User: How does this 88-residue minibinder sit on its target, a sequence from Na(+)-translocating NADH-quinone reductase subunit B?

Target: MKISLTKLEKCVAIDKLIIHSLDLCLYQASVIIDGDEYFVCHDDGNFLRTHSLIDIQKYCRNLKVRERVLRQESAYDEMVGGPSKTESNAMEVPLKDHELY

Starting design: GPSMTVEENYKLVIAIREEFKGKYERSMREGVTEEGLEALRRIYRRLLAALAEVEMYEPTEDSRLLHLDILVAKFMMEAQIAKLERMQ

Backbone model:
Amino acid sequence: MKISLTKLEKCVAIDKLIIHSLDLCLYQASVIIDGDEYFVCHDDGNFLRTHSLIDIQKYCRNLKVRERVLRQESAYDEMVGGPSKTESNAMEVPLKDHELY
Amino acid sequence: GPSMTVEENYKLVIAIREEFKGKYERSMREGVTEEGLEALRRIYRRLLAALAEVEMYEPTEDSRLLHLDILVAKFMMEAQIAKLERMQ
Repeated sequence: MKISLTKLEKCVAIDKLIIHSLDLCLYQASVIIDGDEYFVCHDDGNFLRTHSLIDIQKYCRNLKVRERVLRQESAYDEMVGGPSKTESNAMEVPLKDHELY
Repeated sequence: GPSMTVEENYKLVIAIREEFKGKYERSMREGVTEEGLEALRRIYRRLLAALAEVEMYEPTEDSRLLHLDILVAKFMMEAQIAKLERMQ
């Protein structure tokens, strides 16, 4: 499922914003609304994708979300003896802009 | 103090990641050589220099996000270099 950034900016009850680190050069965003995951897109339907964490956070800065996390998608596949890719293998780091200081 | 601004370092880090990704993908496709590994290690050391710069910045939203972005890249480059070392 996907949802436009324009529509998300009008939402008052987004449970979680997930910034996905897909590889060295690619970030993508999704949101959880009432237990469902929606990937963030532009109004033309193309997925929101950026080359830096700063850029994707700037796009998502004004969203009213309860929780923001950075999720590392591929790092475990690169490790010696690491587990296979599953949701349980993803690494998440909280993004608490106001609380990092 | 730092020798470059947050914006200059941000652009540098994007270029560093792109250069690393390209050479890593070539090594995965064409095979690991010591020359290729050392080229990746040199790029990784450039990222470490960018990290040292960002640790000197005043904490702002942008400098904080750049710091996290560099740490993500550092983790991935270390894992990718280690993977190639195992394949030798």

Model: All structures and binding effects here are computed predictions, not measurements. The binder uses helices 1 and 3. Helix 1 lies along the target's D23, L24 and C25 and reaches the stretch from H51 to D55. Helix 3 crosses the target's L53, I54 and Y27 and continues toward Q72, E78 and M79.

User: The first step is L65I. The binder's L65, in helix 3, rests against the target's L53, I54 and Q57. Would you expect this to help the binder engage?

Model: No, it is predicted to hinder engagement, and no reliable bound arrangement emerges. Isoleucine is also hydrophobic, but it branches closer to the backbone, which may suit both the helix and this patch less well. L65 stays.

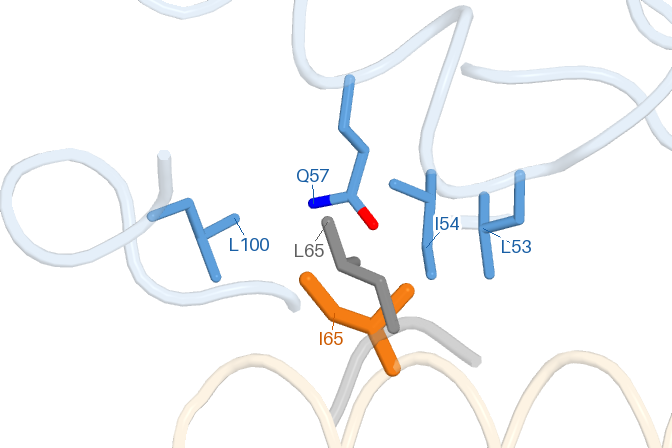
L65I beside the target's L53, I54 and Q57, with the old side chain gray, the new one orange and target residues blue. Here and below, any dashes link polar atoms that lie close in one sampled model; the text goes by what most predictions agree on, which may be fewer bonds.

User: The binder's P59 sits in a loop, with no lasting target contact. Should P59A go into affinity maturation?

Model: It is optional; predicted binding seems unaffected. Alanine makes no steady contact either, so the position probably contributes little to the interface. Proline is kept.

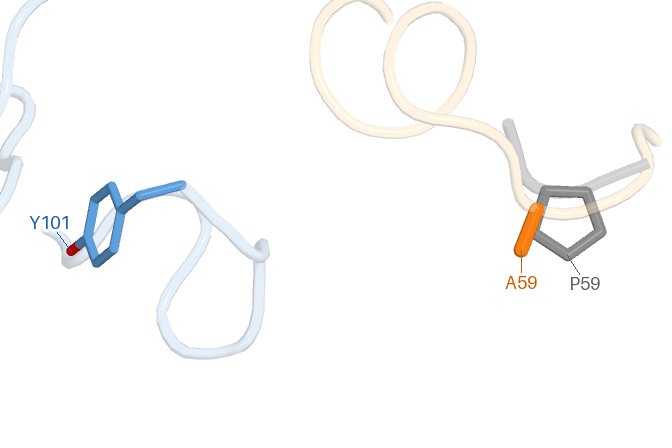
P59A, shown with the target's Y101.

User: In binder helix 1, K21 touches the target's D23, L24 and C25 and forms a salt bridge with D23. Is the K21Y variant a poorer binder than the best design so far?

Model: Yes, it is predicted to be far poorer, with no dependable placement on the target. Tyrosine lacks the positive charge that pairs with the target's D23, and its ring may fit badly where a flexible chain lies. K21 stays.

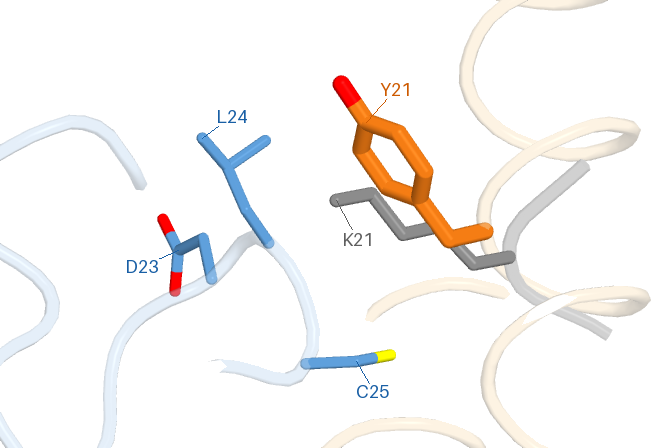
K21Y beside the target's D23, L24 and C25.

User: In binder helix 3, D69 lies against the target's Y27 and L53, hydrogen bonding to Y27 and the L53 backbone. Does D69I leave binding increased, decreased or unchanged?

Model: Greatly decreased, in the prediction, and the bound position becomes uncertain. Isoleucine's side chain cannot form either hydrogen bond, which probably explains the loss. The substitution is dropped.

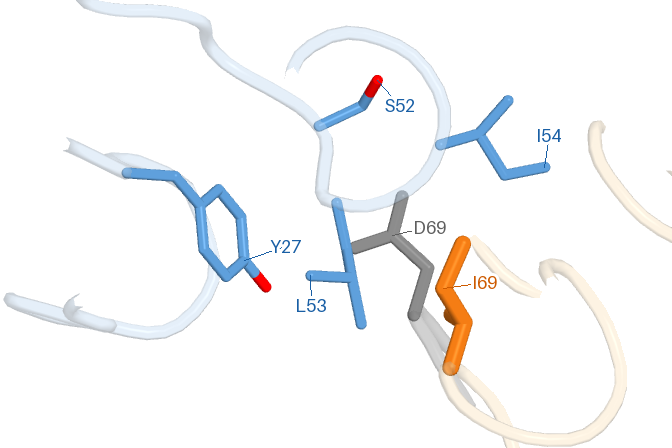
D69I beside the target's Y27, S52, L53 and I54.

User: D69L puts leucine in place of that same aspartate, facing the target's Y27 and L53. Which way does binding move, if at all?

Model: Steeply downward, as modelled, with no convincing complex. Leucine is comfortable in helices, so missing polar contacts are a likelier cause than poor helix formation. Aspartate stays.

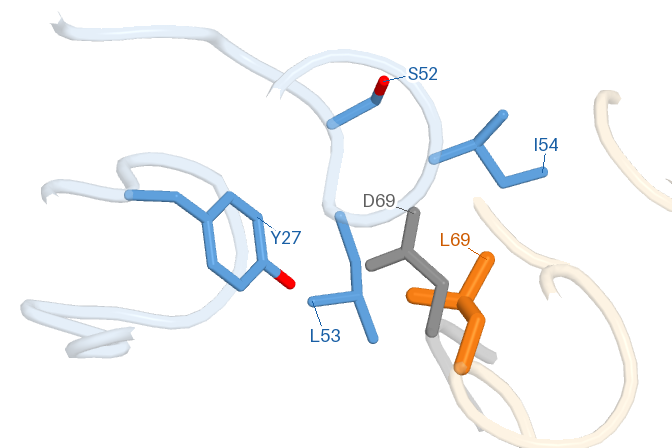
D69L with the target's Y27, S52, L53 and I54.

User: D69N swaps the carboxylate that bonds to the target's Y27 and L53 for an amide. Is that neutral for binding?

Model: No, it is predicted to be very detrimental, leaving no trustworthy pose, and is dropped. Asparagine is similar in size, but it loses the charge and turns one hydrogen-bond acceptor into a donor. The site appears to need the carboxylate itself.

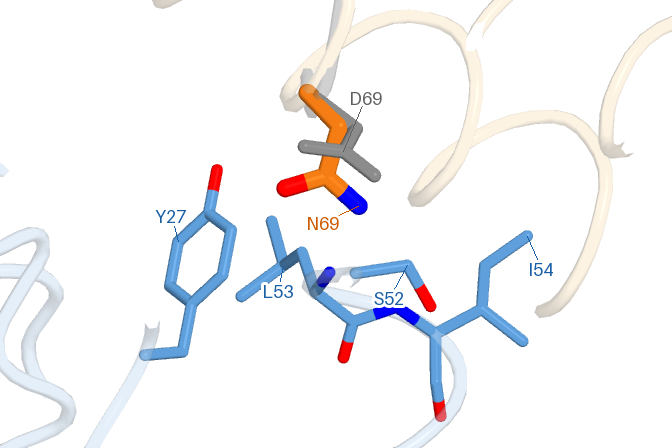
D69N laid onto the earlier design's pose, near the target's Y27, S52, L53 and I54.

User: The binder's L68, also in helix 3, leans on the target's L53. Would you expect L68S to help engagement?

Model: No, it is expected to hinder engagement severely, and the variant cannot be placed reliably. Small, polar serine probably leaves the target's hydrophobic surface around L53 poorly covered. L68 stays.

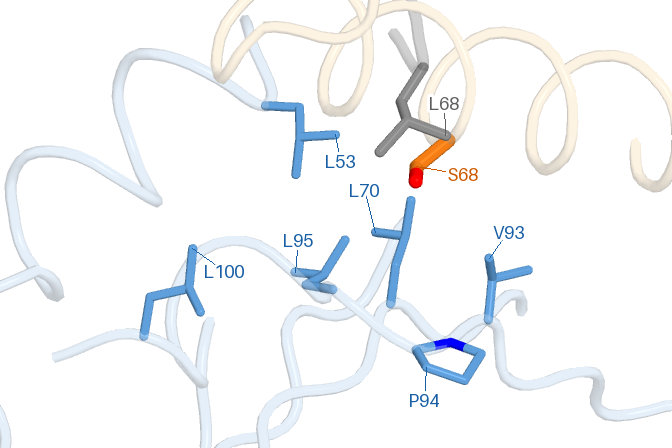
L68S among the target's L53, L70, V93 and L95.

User: Should D69Y go into affinity maturation? It replaces the binder aspartate that bonds to the target's Y27 and L53 with an aromatic ring bearing a hydroxyl.

Model: No; it seems to undermine predicted binding badly, and no clear docking results. A hydroxyl at the end of a long ring is unlikely to reproduce the bonds of a short carboxylate.

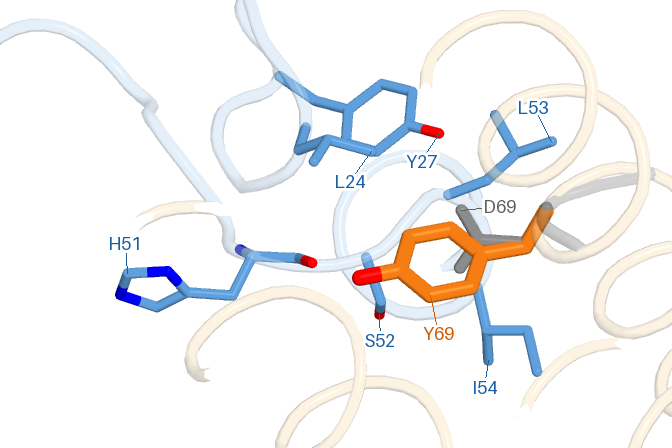
D69Y laid onto the earlier design's pose, near the target's L24, Y27, H51 and L53.

User: In binder helix 1, E18 touches the target's C25. Is the E18F variant a poorer binder than the best design so far?

Model: No, it is predicted to bind better. F18 keeps the contact with the target's C25 and also reaches H51. The gain could come from removing an ill-suited glutamate, so the new ring contact need not be the cause. E18F is carried forward.

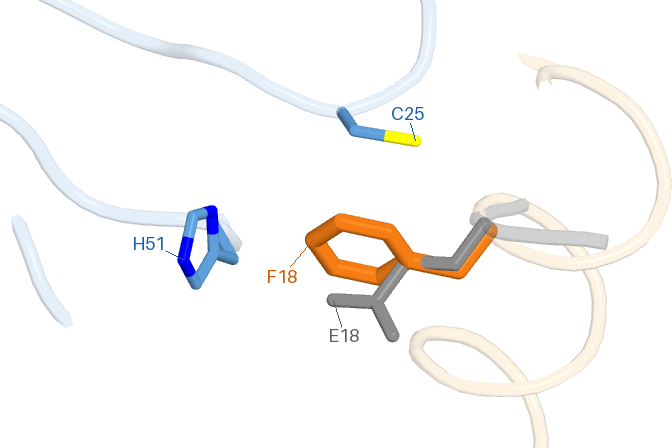
E18F beside the target's C25 and H51.

User: With F18 in place, the next step is D69W, at the binder aspartate facing the target's Y27 and L53. How would you classify its effect on binding?

Model: Sharply decreased, by prediction, with no credible bound arrangement. Like every other replacement here, tryptophan removes the carboxylate, which is the likely shared cause, and its bulk may add crowding. D69 stays.

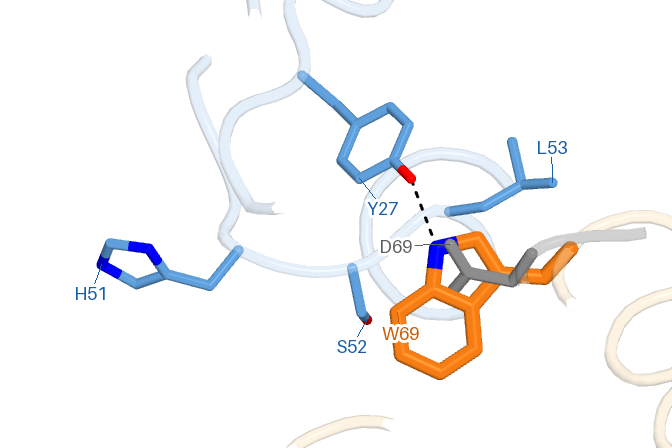
D69W beside the target's Y27, H51, S52 and L53.

User: In binder helix 1, R17 rests on the target's L24 and hydrogen bonds to the backbone of L24 and H51. In which direction does R17M move binding?

Model: There is no clear predicted change. M17 lies against the target's L24 and C25. Meanwhile the binder's K21 loses its contact with C25, and the binder's E25 comes near the like-charged target D23. Hydrophobic packing may roughly offset these costs and the lost hydrogen bonds. R17 is kept.

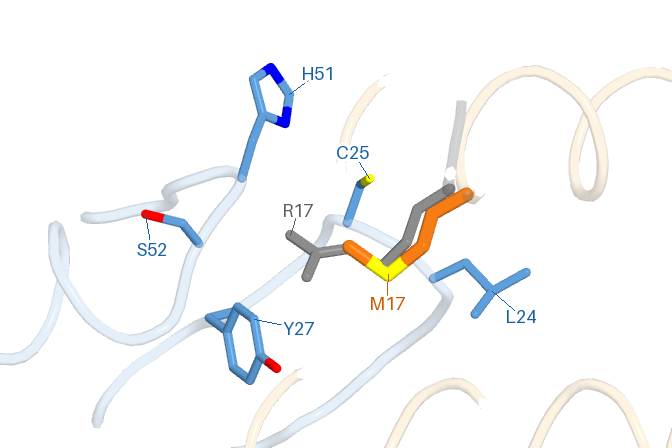
R17M near the target's L24, C25, Y27 and H51.

User: In the best design so far, R64 of helix 3 touches the target's Y101. Is R64E neutral as far as binding goes?

Model: No, it is predicted to be beneficial. E64 still touches Y101 and forms a salt bridge with the target's K96. The binder's E61 also gains contacts with the target's H98 and Y101, and the binder's A79 with the target's E78. A negative charge probably suits the nearby lysine better than a positive one. R64E is carried forward.

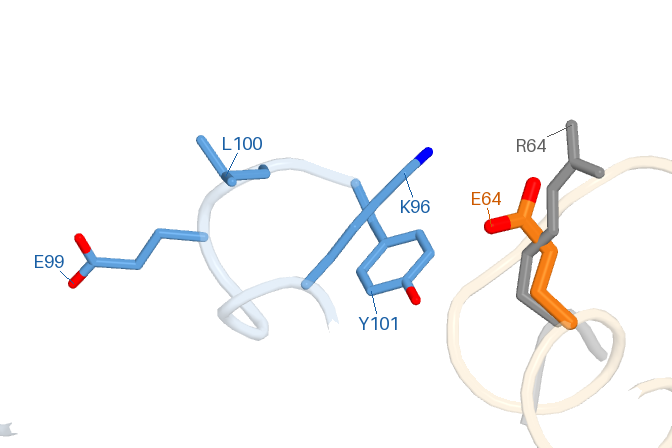
R64E near the target's K96, E99, L100 and Y101.

User: In binder helix 1, Y10 lies against the target's S52, I54 and D55 and hydrogen bonds to D55. Would you expect Y10S to help engagement?

Model: Yes, it is predicted to help. S10 only grazes the target's S52 and I54. The binder's I14 now meets the target's H51, while the binder's A79 leaves the target's E78. Removing the ring may let helix 1 settle better, though the contacts do not clearly explain the gain. Y10S is carried forward.

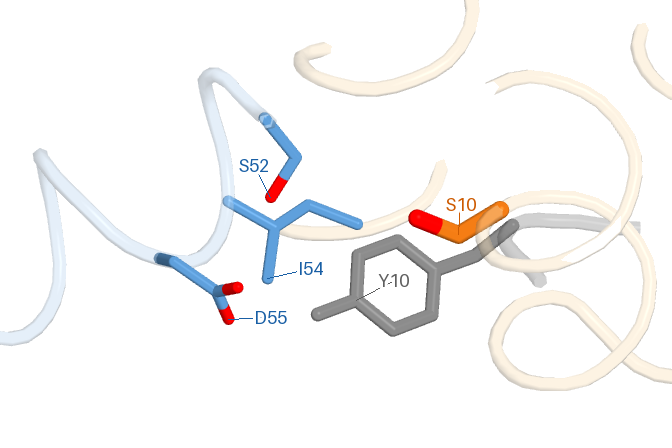
Y10S beside the target's S52, I54 and D55.

User: The binder's E61, early in helix 3, now touches the target's H98 and Y101 and hydrogen bonds to H98. Should E61G go into affinity maturation?

Model: No; it seems to undermine modelled binding. G61 hardly reaches the target's H98, and a new salt bridge between the binder's K83 and the target's E78 does not compensate. Glycine probably gives up useful packing and may loosen the helix.

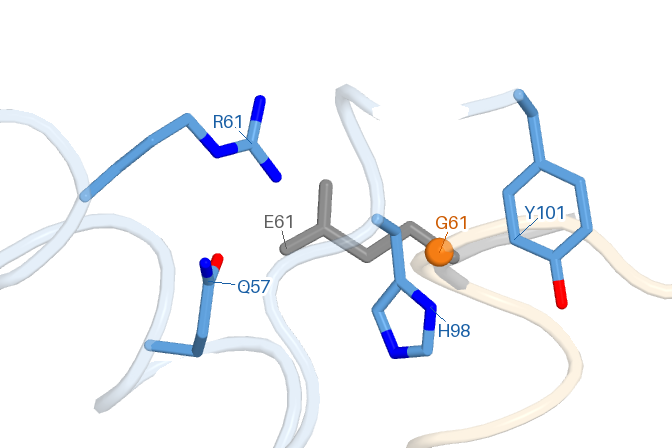
E61G near the target's Q57, R61, H98 and Y101.

User: In binder helix 1, F20 sits against the target's L24. Is the F20H variant a poorer binder than the best design so far?

Model: No, it is predicted to be about equivalent. H20 also meets the target's L24, suggesting that a smaller, more polar ring can serve. F20 is kept.

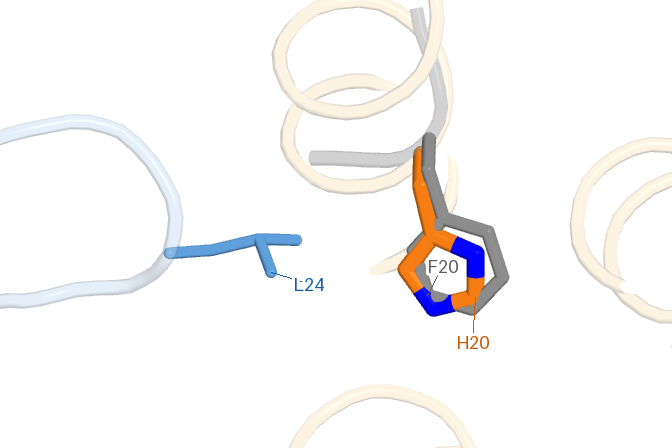
F20H beside the target's L24.

User: Late in binder helix 3, K83 touches the target's E78 and M79. Is binding increased, decreased or unchanged by K83E?

Model: Essentially unchanged, as computed. E83 has no persistent target contact, so the lysine's contacts at this edge probably add little. K83 is kept.

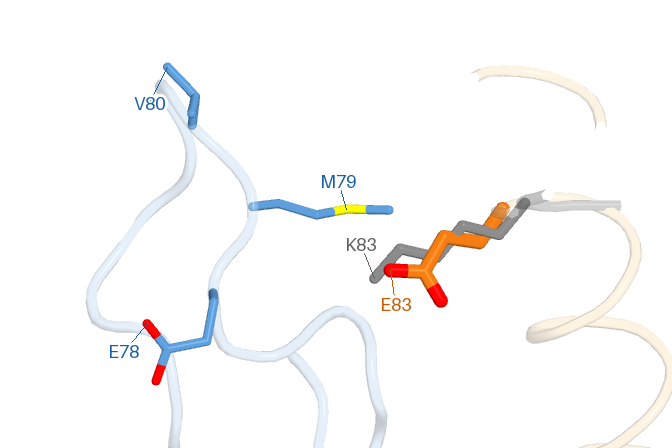
K83E near the target's E78, M79 and V80.

User: E61Y replaces the binder glutamate that bonds to the target's H98 and touches Y101. Which way does binding go?

Model: Neither way appreciably, in the prediction. Y61 spreads over the target's Q57, R61, H98 and Y101 without the hydrogen bond, and the binder's M76 loses contact with the target's Q72. Taken with glycine, this suggests that having a side chain to pack matters more than its charge. E61 is kept.

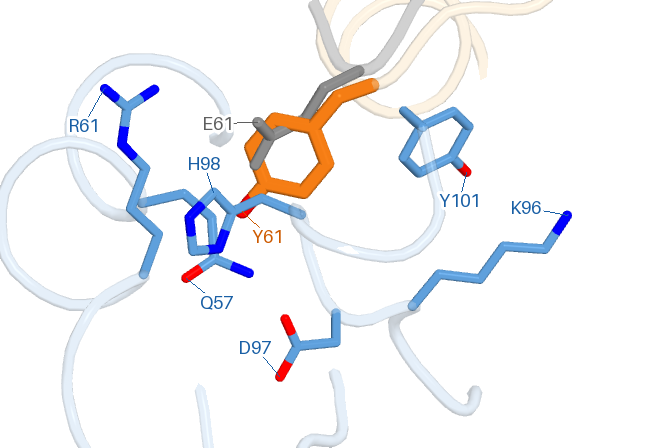
E61Y among the target's Q57, R61, H98 and Y101.

User: In binder helix 3, D62 now rests against the target's I54. Is D62N neutral for binding?

Model: Yes, it is predicted to be neutral. N62 touches the target's I54 too, and that contact apparently needs no charge. D62 is kept.

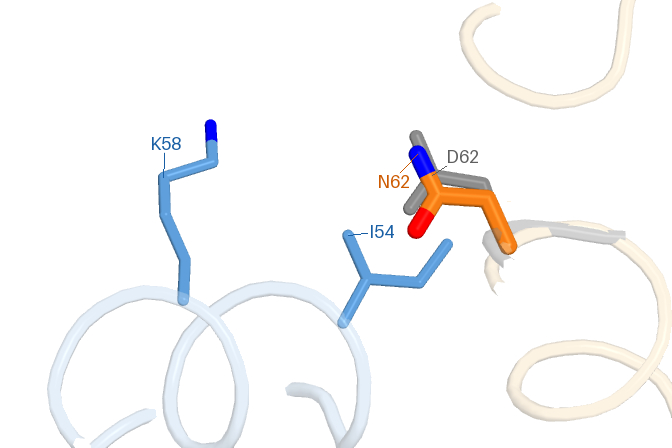
D62N beside the target's I54 and K58.

User: The binder's F18 lies against the target's C25 and H51. Would you expect F18S to help engagement?

Model: No, predicted engagement seems unaffected, although S18 only brushes the target's C25. The earlier gain from E18F therefore probably owes more to losing glutamate than to adding a ring. F18 is kept.

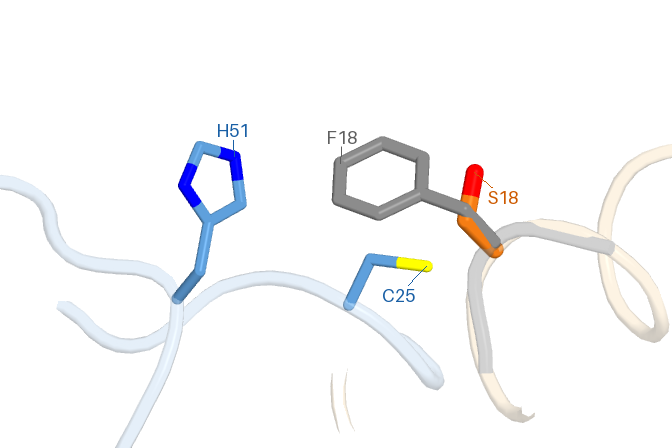
F18S beside the target's C25 and H51.

User: Which design comes out best overall?

Model: The one carrying Y10S, E18F and R64E. It is predicted to bind far better than the start, with a confidently modelled interface.

Final design: GPSMTVEENSKLVIAIRFEFKGKYERSMREGVTEEGLEALRRIYRRLLAALAEVEMYEPTEDSELLHLDILVAKFMMEAQIAKLERMQ

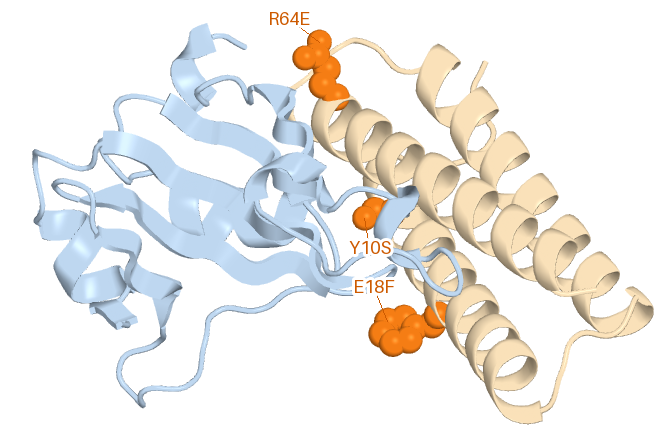
The whole final complex, with the target pale blue, the binder pale orange and the side chains changed by Y10S, E18F and R64E as orange spheres.

User: What does this target want from a binder?

Model: The predictions favor aspartate at binder position 69, bonding to the target's Y27 and L53 backbone. Beside it they favor leucines at binder positions 65 and 68, which together cover the target's L53, I54, L70 and V93 in the final design. They also favor complementary charges, with the binder's K21 facing the target's D23 and the binder's E64 facing the target's K96.

Elsewhere on the binder, serine is preferred to tyrosine at 10, phenylalanine or serine serves in place of glutamate at 18, and 61 does best with a side chain that reaches the target's H98 and Y101. Binder positions 17, 20, 59, 62 and 83 each tolerate the one substitution tried.

The predictions argue most strongly against replacing the binder's D69, even with asparagine, and against serine at 68 or tyrosine at 21. Isoleucine at 65 and glycine at 61 carry smaller but clear predicted costs.